# Side-chain changes in a minibinder against a Deinococcales toxin-antitoxin protein

The target is the cytotoxic translational repressor of a toxin-antitoxin stability system from Deinococcales: MSAVRLDLNVPTFQRDLFALEKAERHAVLNTLARLHRLDWETLYRAPGLNWEKVHAQAGPGGETLYTLRVSQKSRLLCTRTGDTLHCISIHPDHDSAYGR

The starting binder has 78 residues and three helices: MKKEVIDRLVEVFEKYYKPAGGSALEQVKAIIKALEKALKELKKMAEEGIEYEVNKEAAENAEFFIEFLKEFEELEKQ

Computed backbone of the complex, before any changes:
């Protein structure tokens, strides 16, 4: 059972976190705290997180990108390296229109 | 938050931010530390009348994020 470790150091993620509207901030933080406490099997199966592969593009190193829901209105763009979930950016939730 | 305010907060935050490895707790502490330094600079600029409205609002948001992230820090101390 592999525990999830968060990487919060990515500058685009930090900028997006700071840009959140006040109503979003608590929802996003609570989800991040939840993610930190999960194992990967639970994360993949969590009904509210909607872990999904991004088919349109790969990361800069060819890594597979995923999204998961961090609030009713927002998704986290992320990738997995080992047990680490790299939080890349936060986007409005509209039909997996990643990058829009 | 207006783009101008976000840009100011990020600009000053990035001057002080030193990425931390390790646990989520250590990473949050590094973010808080950089925000605290940014808050001090933003308040000083606003008090000196330098771009008062932008720097005052950026300072208010930095203070809010410090409090916000300290909730995460408290959850991780268990």
């Amino acid at each position: 059972m592999s525990a999830v470790r968060l990487d919060l150091n990515v500058p685009t993620f930090q900028r997006d976190l700071f840009a959140l509207e006040k109503a979003e901030r608590h929802a996003v933080l609570n989800t991040l705290a939840r993610l930190h406490r999960l194992d990967w099997e639970t994360l993949y199966r969590a009904p509210g997180l909607n872990w999904e592969k991004v088919h349109a593009q790969a990361g800069p190193g060819g890594e597979t990108l995923y999204t998961l829901r961090v609030s009713q209105k927002s998704r986290l763009l992320c990738t997995r390296t080992g047990d680490t979930l790299h939080c890349i950016s936060i986007h409005p939730d509209h039909d997996s229109a990643y990058g829009r | 938050m207006k783009k101008e305010v976000i840009d100011r907060l990020v600009e000053v935050f990035e001057k002080y931010y030193k990425p931390a490895g390790g646990s989520a707790l250590e990473q949050v502490k590094a973010i808080i530390k950089a925000l605290e330094k940014a808050l001090k600079e933003l308040k000083k600029m606003a008090e000196e009348g330098i771009e008062y409205e932008v720097n005052k609002e950026a300072a208010e948001n930095a203070e809010f994020f410090i409090e916000f992230l300290k909730e995460f820090e408290e959850l991780e101390k268990q």

The site is mainly a helical stretch of the target from Gln14 to Arg37, plus the strand and loop from Arg5 to Asn9. It mixes hydrophobic side chains, such as Phe18 and Leu29, with the basic Arg15, Lys22, Arg25 and Arg37. All structures and binding effects here are predicted by computation, and none is measured at the bench. Each variant is made from the running best and compared with it.

## Variant 1: serine for Asp7, glutamine for Ile31

With serine in place of Asp7 and glutamine in place of Ile31, the binder ranks far worse. In the starting design, Asp7 on helix 1 forms a salt bridge with target Arg15, while Ile31 on helix 2 grazes target Leu8, Gln14 and Phe18. The variant has no reliable bound structure, so contacts cannot show which change matters. Neither is kept.

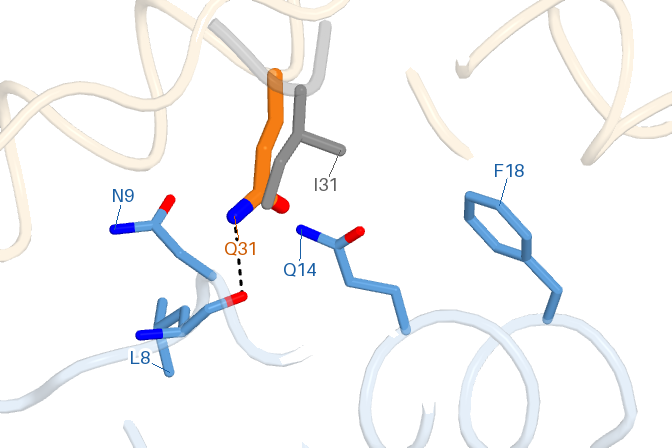
Glutamine in place of Ile31 near target Leu8, Asn9, Gln14 and Phe18, with the old side chain gray, the new one orange and target residues blue. Here and below, any dashes link polar atoms that lie close in one sampled model; the text follows the consensus of the predictions, so the two can differ.

## Variant 2: lysine for Phe68

Lysine in place of Phe68 leaves predicted affinity about the same. From helix 3, the phenyl ring rests against target Arg25, His26 and Leu29, whereas lysine only brushes the last two. Losing that packing at no clear cost suggests the ring contributes less than its size implies. The starting design remains the running best.

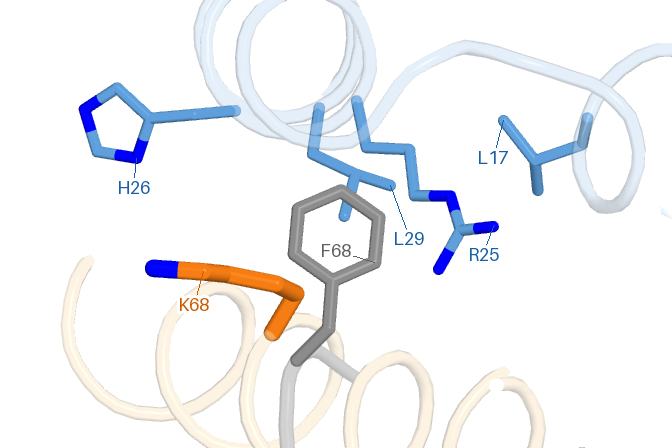
Lysine in place of Phe68, beside target Leu17, Arg25, His26 and Leu29.

## Variant 3: isoleucine for Phe13

Isoleucine in place of Phe13 is predicted to bind far worse. Phe13, on helix 1, lies against target Gln14 and Phe18, and the variant cannot be placed on the target with confidence. A shorter, branched side chain probably cannot supply the broad, flat surface that a ring offers to these neighbors. Phe13 stays.

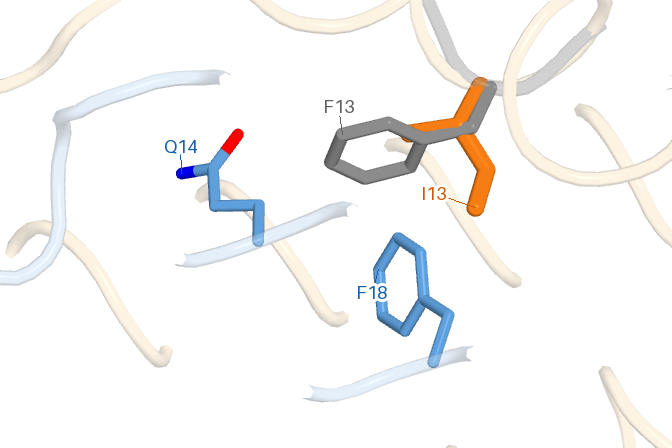
Isoleucine in place of Phe13, overlaid on the earlier design's pose, with target Gln14 and Phe18.

## Variant 4: tryptophan for Val28, threonine for Ile31

The predicted effect of tryptophan in place of Val28 and threonine in place of Ile31 is strongly negative. Both original residues sit on helix 2 and make only glancing contact, Val28 with target Leu8. No trustworthy pose emerges for the variant. Crowding by tryptophan or added polarity at position 31 could be responsible, and both changes are dropped.

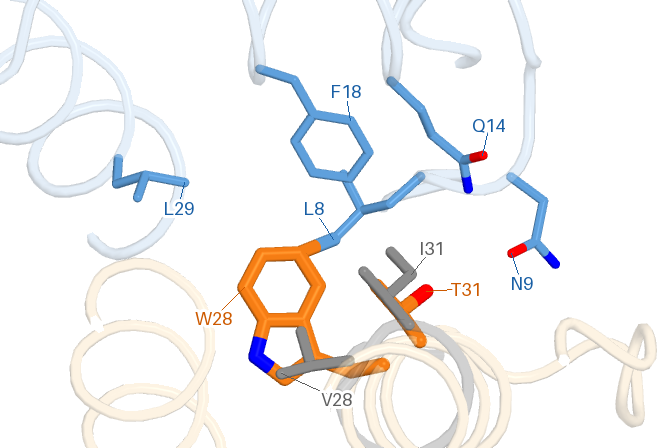
Tryptophan in place of Val28 and threonine in place of Ile31, with target Leu8, Asn9, Gln14, Phe18 and Leu29.

## Variant 5: glutamate for Ile31

Glutamate in place of Ile31 is far inferior by the score. Again the binding mode is uncertain, but this time position 31 is isolated. Isoleucine's faint target contacts do not explain so large a loss. It may occupy a sheltered spot between the binder's core and target Phe18, where a charged or polar group would give up water without finding a partner. That would also fit variants 1 and 4. Ile31 is retained.

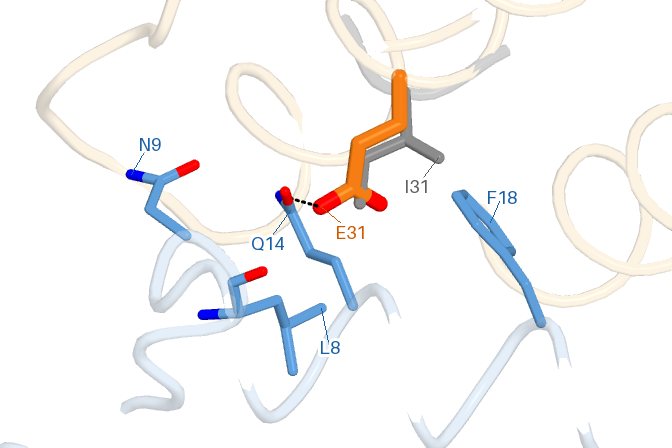
Glutamate in place of Ile31, near target Leu8, Asn9, Gln14 and Phe18.

## Variant 6: glutamine for Val10, glutamate for Phe64

Predicted affinity is lower with glutamine in place of Val10 and glutamate in place of Phe64. On helix 1, glutamine preserves valine's packing against target Arg15 and adds hydrogen bonds to that residue and to the backbone of target Pro11. On helix 3, Phe64 leans on target Arg25, while glutamate only skims it and target Lys22. Exposed hydrogen bonds compete with water and may gain little, though the loss cannot be assigned to either change. Neither carries forward.

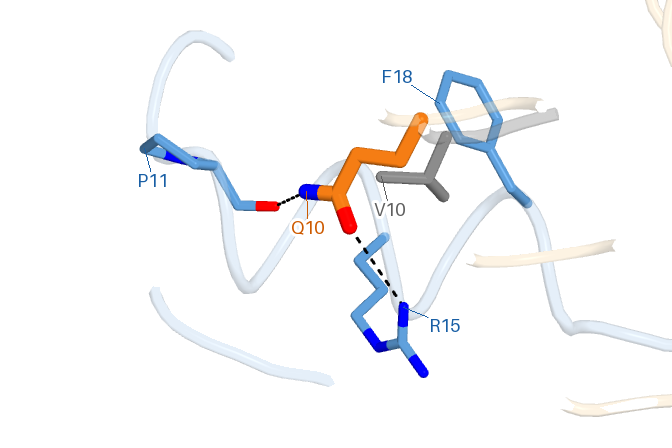
Glutamine in place of Val10, with target Pro11, Arg15 and Phe18.

## Variant 7: aspartate for Met1, valine for Ala24

The variant with aspartate in place of Met1 and valine in place of Ala24 is predicted to bind better. The terminal methionine lightly touches target Phe18 and Arg25, and aspartate makes no lasting contact. On helix 2, valine keeps alanine's contact with target His36 and also reaches target Leu6.

Elsewhere, binder Lys2 and Glu76 gain salt bridges with target Glu21 and Arg37, respectively, while binder Phe72 loses its packing against target Leu32. Valine plausibly fills a small hydrophobic gap, but the credit belongs to the pair. This becomes the running best.

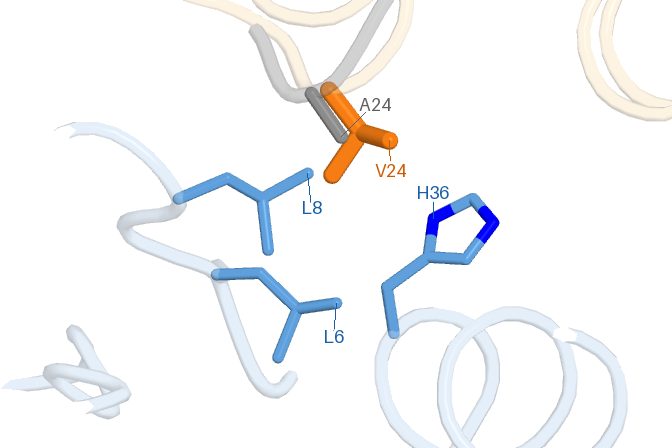
Valine in place of Ala24, with target Leu6, Leu8 and His36.

## Variant 8: valine for Phe65

Valine in place of Phe65 ranks better. The ring on helix 3 contacts target Leu17, Phe18 and Arg25, of which valine keeps only Phe18. Binder Phe68 trades packing against target His26 for Leu17, and binder Glu71 gains a hydrogen bond to that histidine. A smaller residue may let the helix settle more comfortably, even though it touches less itself. The change is carried forward.

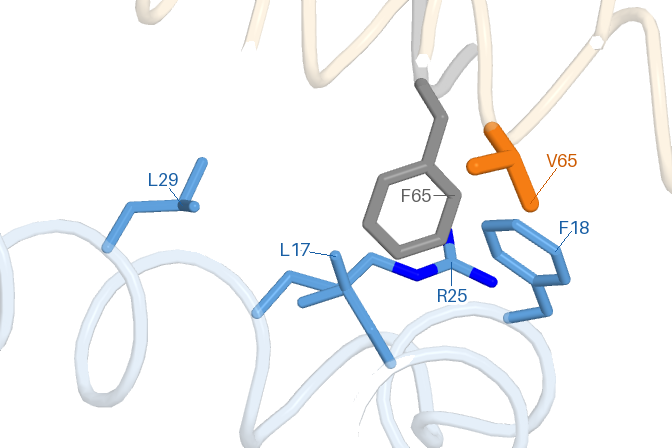
Valine in place of Phe65, among target Leu17, Phe18, Arg25 and Leu29.

## Variant 9: valine for Phe68

With valine in place of Phe68, the predicted effect is roughly neutral. Valine still meets target Arg25 and Leu29 but exchanges Leu17 for His26. Binder Leu69 picks up target Leu29, and the hydrogen bond from binder Glu71 disappears. As with lysine, the ring seems dispensable. The running best is unchanged.

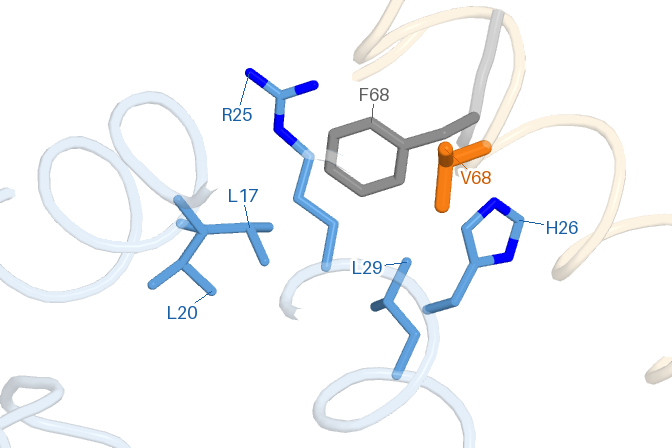
Valine in place of Phe68, with target Leu17, Leu20, Arg25, His26 and Leu29.

## Variant 10: alanine for Asp7, tyrosine for Phe13

Alanine in place of Asp7, together with tyrosine in place of Phe13, ranks about the same. Target Arg15 loses its salt bridge and its packing with binder Ile6, but is also relieved of the nearby positive charge of binder Lys3. Tyrosine preserves the ring's contacts with target Gln14 and Phe18 and adds a hydrogen bond to Gln14. Gains and losses may cancel, and the result fits a preference for an aromatic residue at 13. Neither change is adopted.

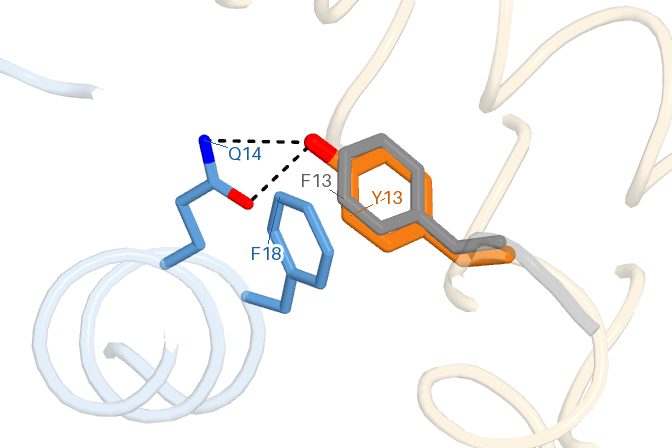
Tyrosine in place of Phe13, beside target Gln14 and Phe18.

## Variant 11: asparagine for Phe68, leucine for Glu76

Predicted affinity is higher with asparagine in place of Phe68 and leucine in place of Glu76. Asparagine gives up the ring's contacts with target Leu17 and Leu29, but stays against Arg25 and hydrogen-bonds to it. Near the end of helix 3, leucine replaces glutamate's hydrogen bond to target His36 and salt bridge to Arg37 with packing against Ala33 and His36.

Binder Gln27, Phe64 and Val65 also gain packing with target Asn9, Lys22 and Arg25, respectively. An amide suits an arginine neighbor and leucine suits a nonpolar patch, so either change could account for the gain. Both enter the running best.

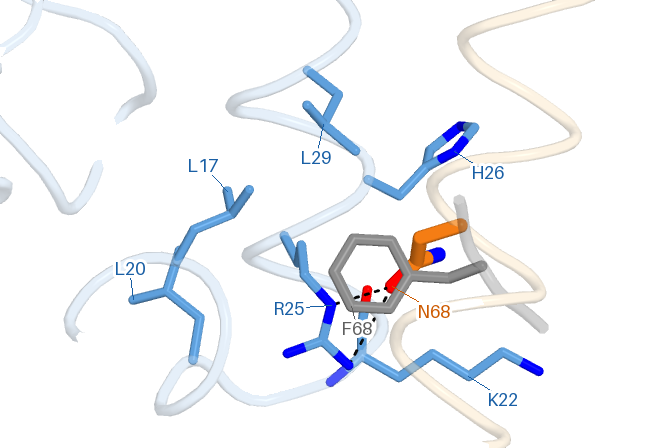
Asparagine in place of Phe68, with target Leu17, Leu20, Lys22, Arg25, His26 and Leu29.

## Variant 12: aspartate for Phe64, isoleucine for Glu71

Aspartate in place of Phe64 and isoleucine in place of Glu71 leave the design about level by the score. Aspartate keeps the contact with target Lys22 and adds a salt bridge, while position 71, also on helix 3, grazes target His26 either way. Binder Asn61 gains a hydrogen bond to the backbone of target Phe18. The new polar bonds may only repay the cost of displacing water. The pair is not kept.

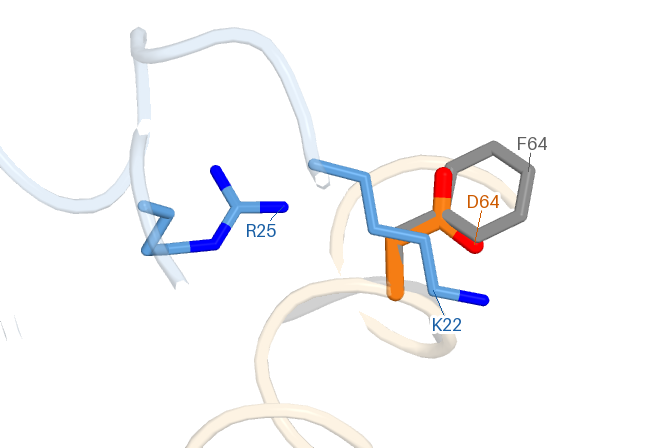
Aspartate in place of Phe64, near target Lys22 and Arg25.

## Variant 13: valine for Ile6, threonine for Val65

A binder with valine in place of Ile6 and threonine in place of Val65 is predicted to bind about as well. On helix 1, valine covers target Arg15 and Ala19 as isoleucine does. Threonine retains the packing against target Phe18 and Arg25 and adds a hydrogen bond to the arginine, and binder Asn61 again bonds to the target's Phe18 backbone. Similar shapes probably explain the similar result. The running best stands.

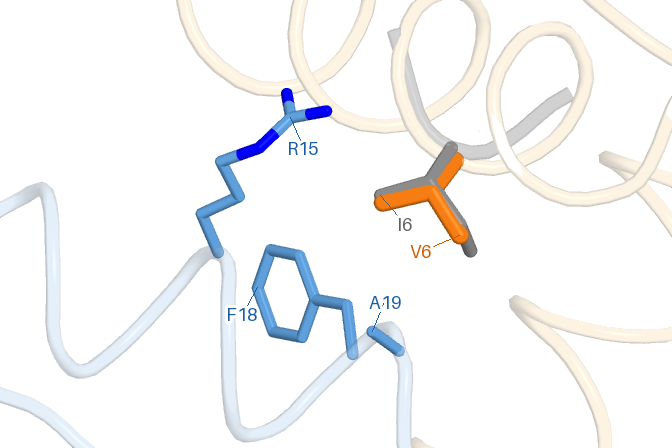
Valine in place of Ile6, with target Arg15, Phe18 and Ala19.

## Variant 14: glutamate for Leu75

Glutamate in place of Leu75 has little predicted effect. Leucine, late in helix 3, rests on target Asn30 and Ala33. Glutamate swaps that packing for a salt bridge with target Arg37, and the backbone hydrogen bond to that arginine persists. It looks like an even trade, and Leu75 stays.

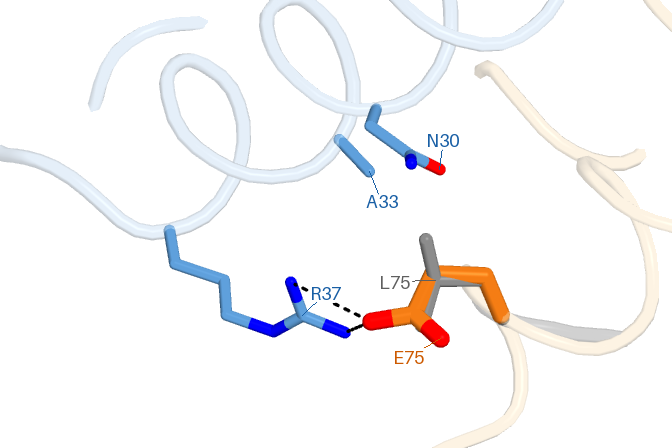
Glutamate in place of Leu75, with target Asn30, Ala33 and Arg37.

## Variant 15: aspartate for Gln78

Predicted affinity hardly moves with aspartate in place of Gln78. The terminal glutamine only just reaches target Arg37, and aspartate finds no stable partner, perhaps because the chain end is mobile. Binder Leu75 and Leu76 lose packing with target Asn30 and Ala33, respectively, at no evident cost. The change is left out.

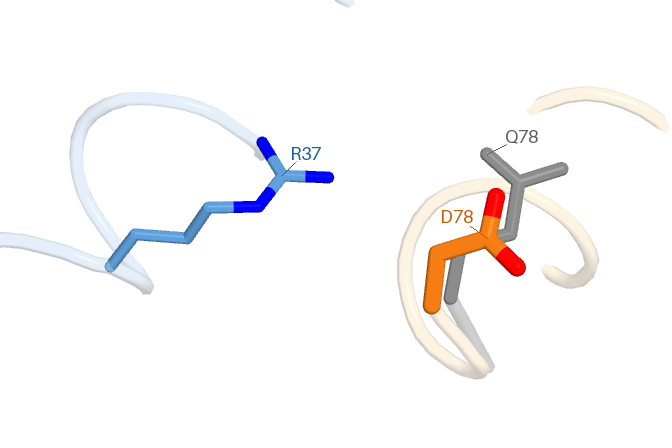
Aspartate in place of Gln78, shown with target Arg37.

## Variant 16: asparagine for Phe64

Asparagine in place of Phe64 ranks about even with the running best. Both side chains lie against target Lys22, suggesting, as aspartate does, that this contact needs no ring. Phe64 is retained.

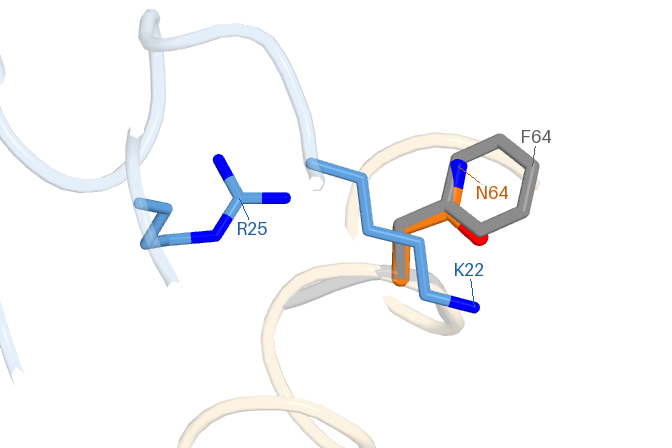
Asparagine in place of Phe64, near target Lys22 and Arg25.

## The final design and what the target wants

The overall best is variant 11: DKKEVIDRLVEVFEKYYKPAGGSVLEQVKAIIKALEKALKELKKMAEEGIEYEVNKEAAENAEFVIENLKEFEELLKQ

It carries aspartate in place of Met1, valine in place of both Ala24 and Phe65, asparagine in place of Phe68 and leucine in place of Glu76. It ranks far better than the start, and its interface is predicted with confidence.

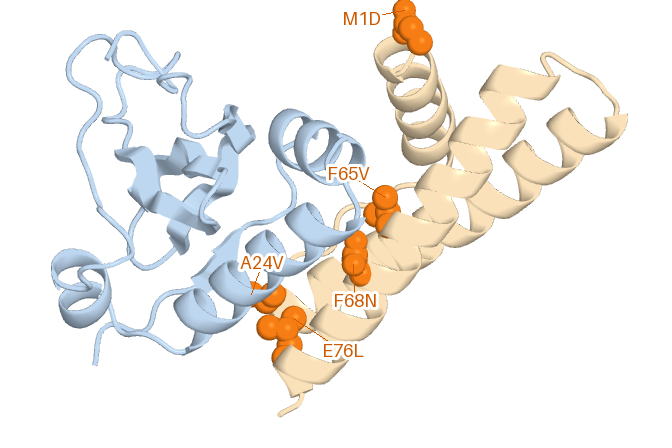
The final complex, with the target pale blue, the binder pale orange and side chains that differ from the start as orange spheres.

The predictions most strongly favor hydrophobic cover around target Phe18, with an aromatic ring at binder position 13 and isoleucine at 31, joined in the model by Leu9 and Leu35. Binder Tyr17, Ala20 and Gln27 supply hydrogen bonds around the target's strand and loop, although no variant tests them.

On helix 3, the predictions favor a small branched residue at 65 over phenylalanine. They also favor valine at 24 on helix 2 and leucine at 76, both against target His36, and asparagine at 68 beside target Arg25, though each arrives with a second change. Binder positions 64, 75 and 78 appear more forgiving, and extra salt bridges from 64 or 75 bring no clear predicted gain despite the basic site.

The changes to avoid are loss of the ring at 13 and a negative charge at 31. Neutral polar residues at 31, tryptophan at 28, and glutamine at 10 combined with glutamate at 64 are also suspect, on the evidence of paired changes only.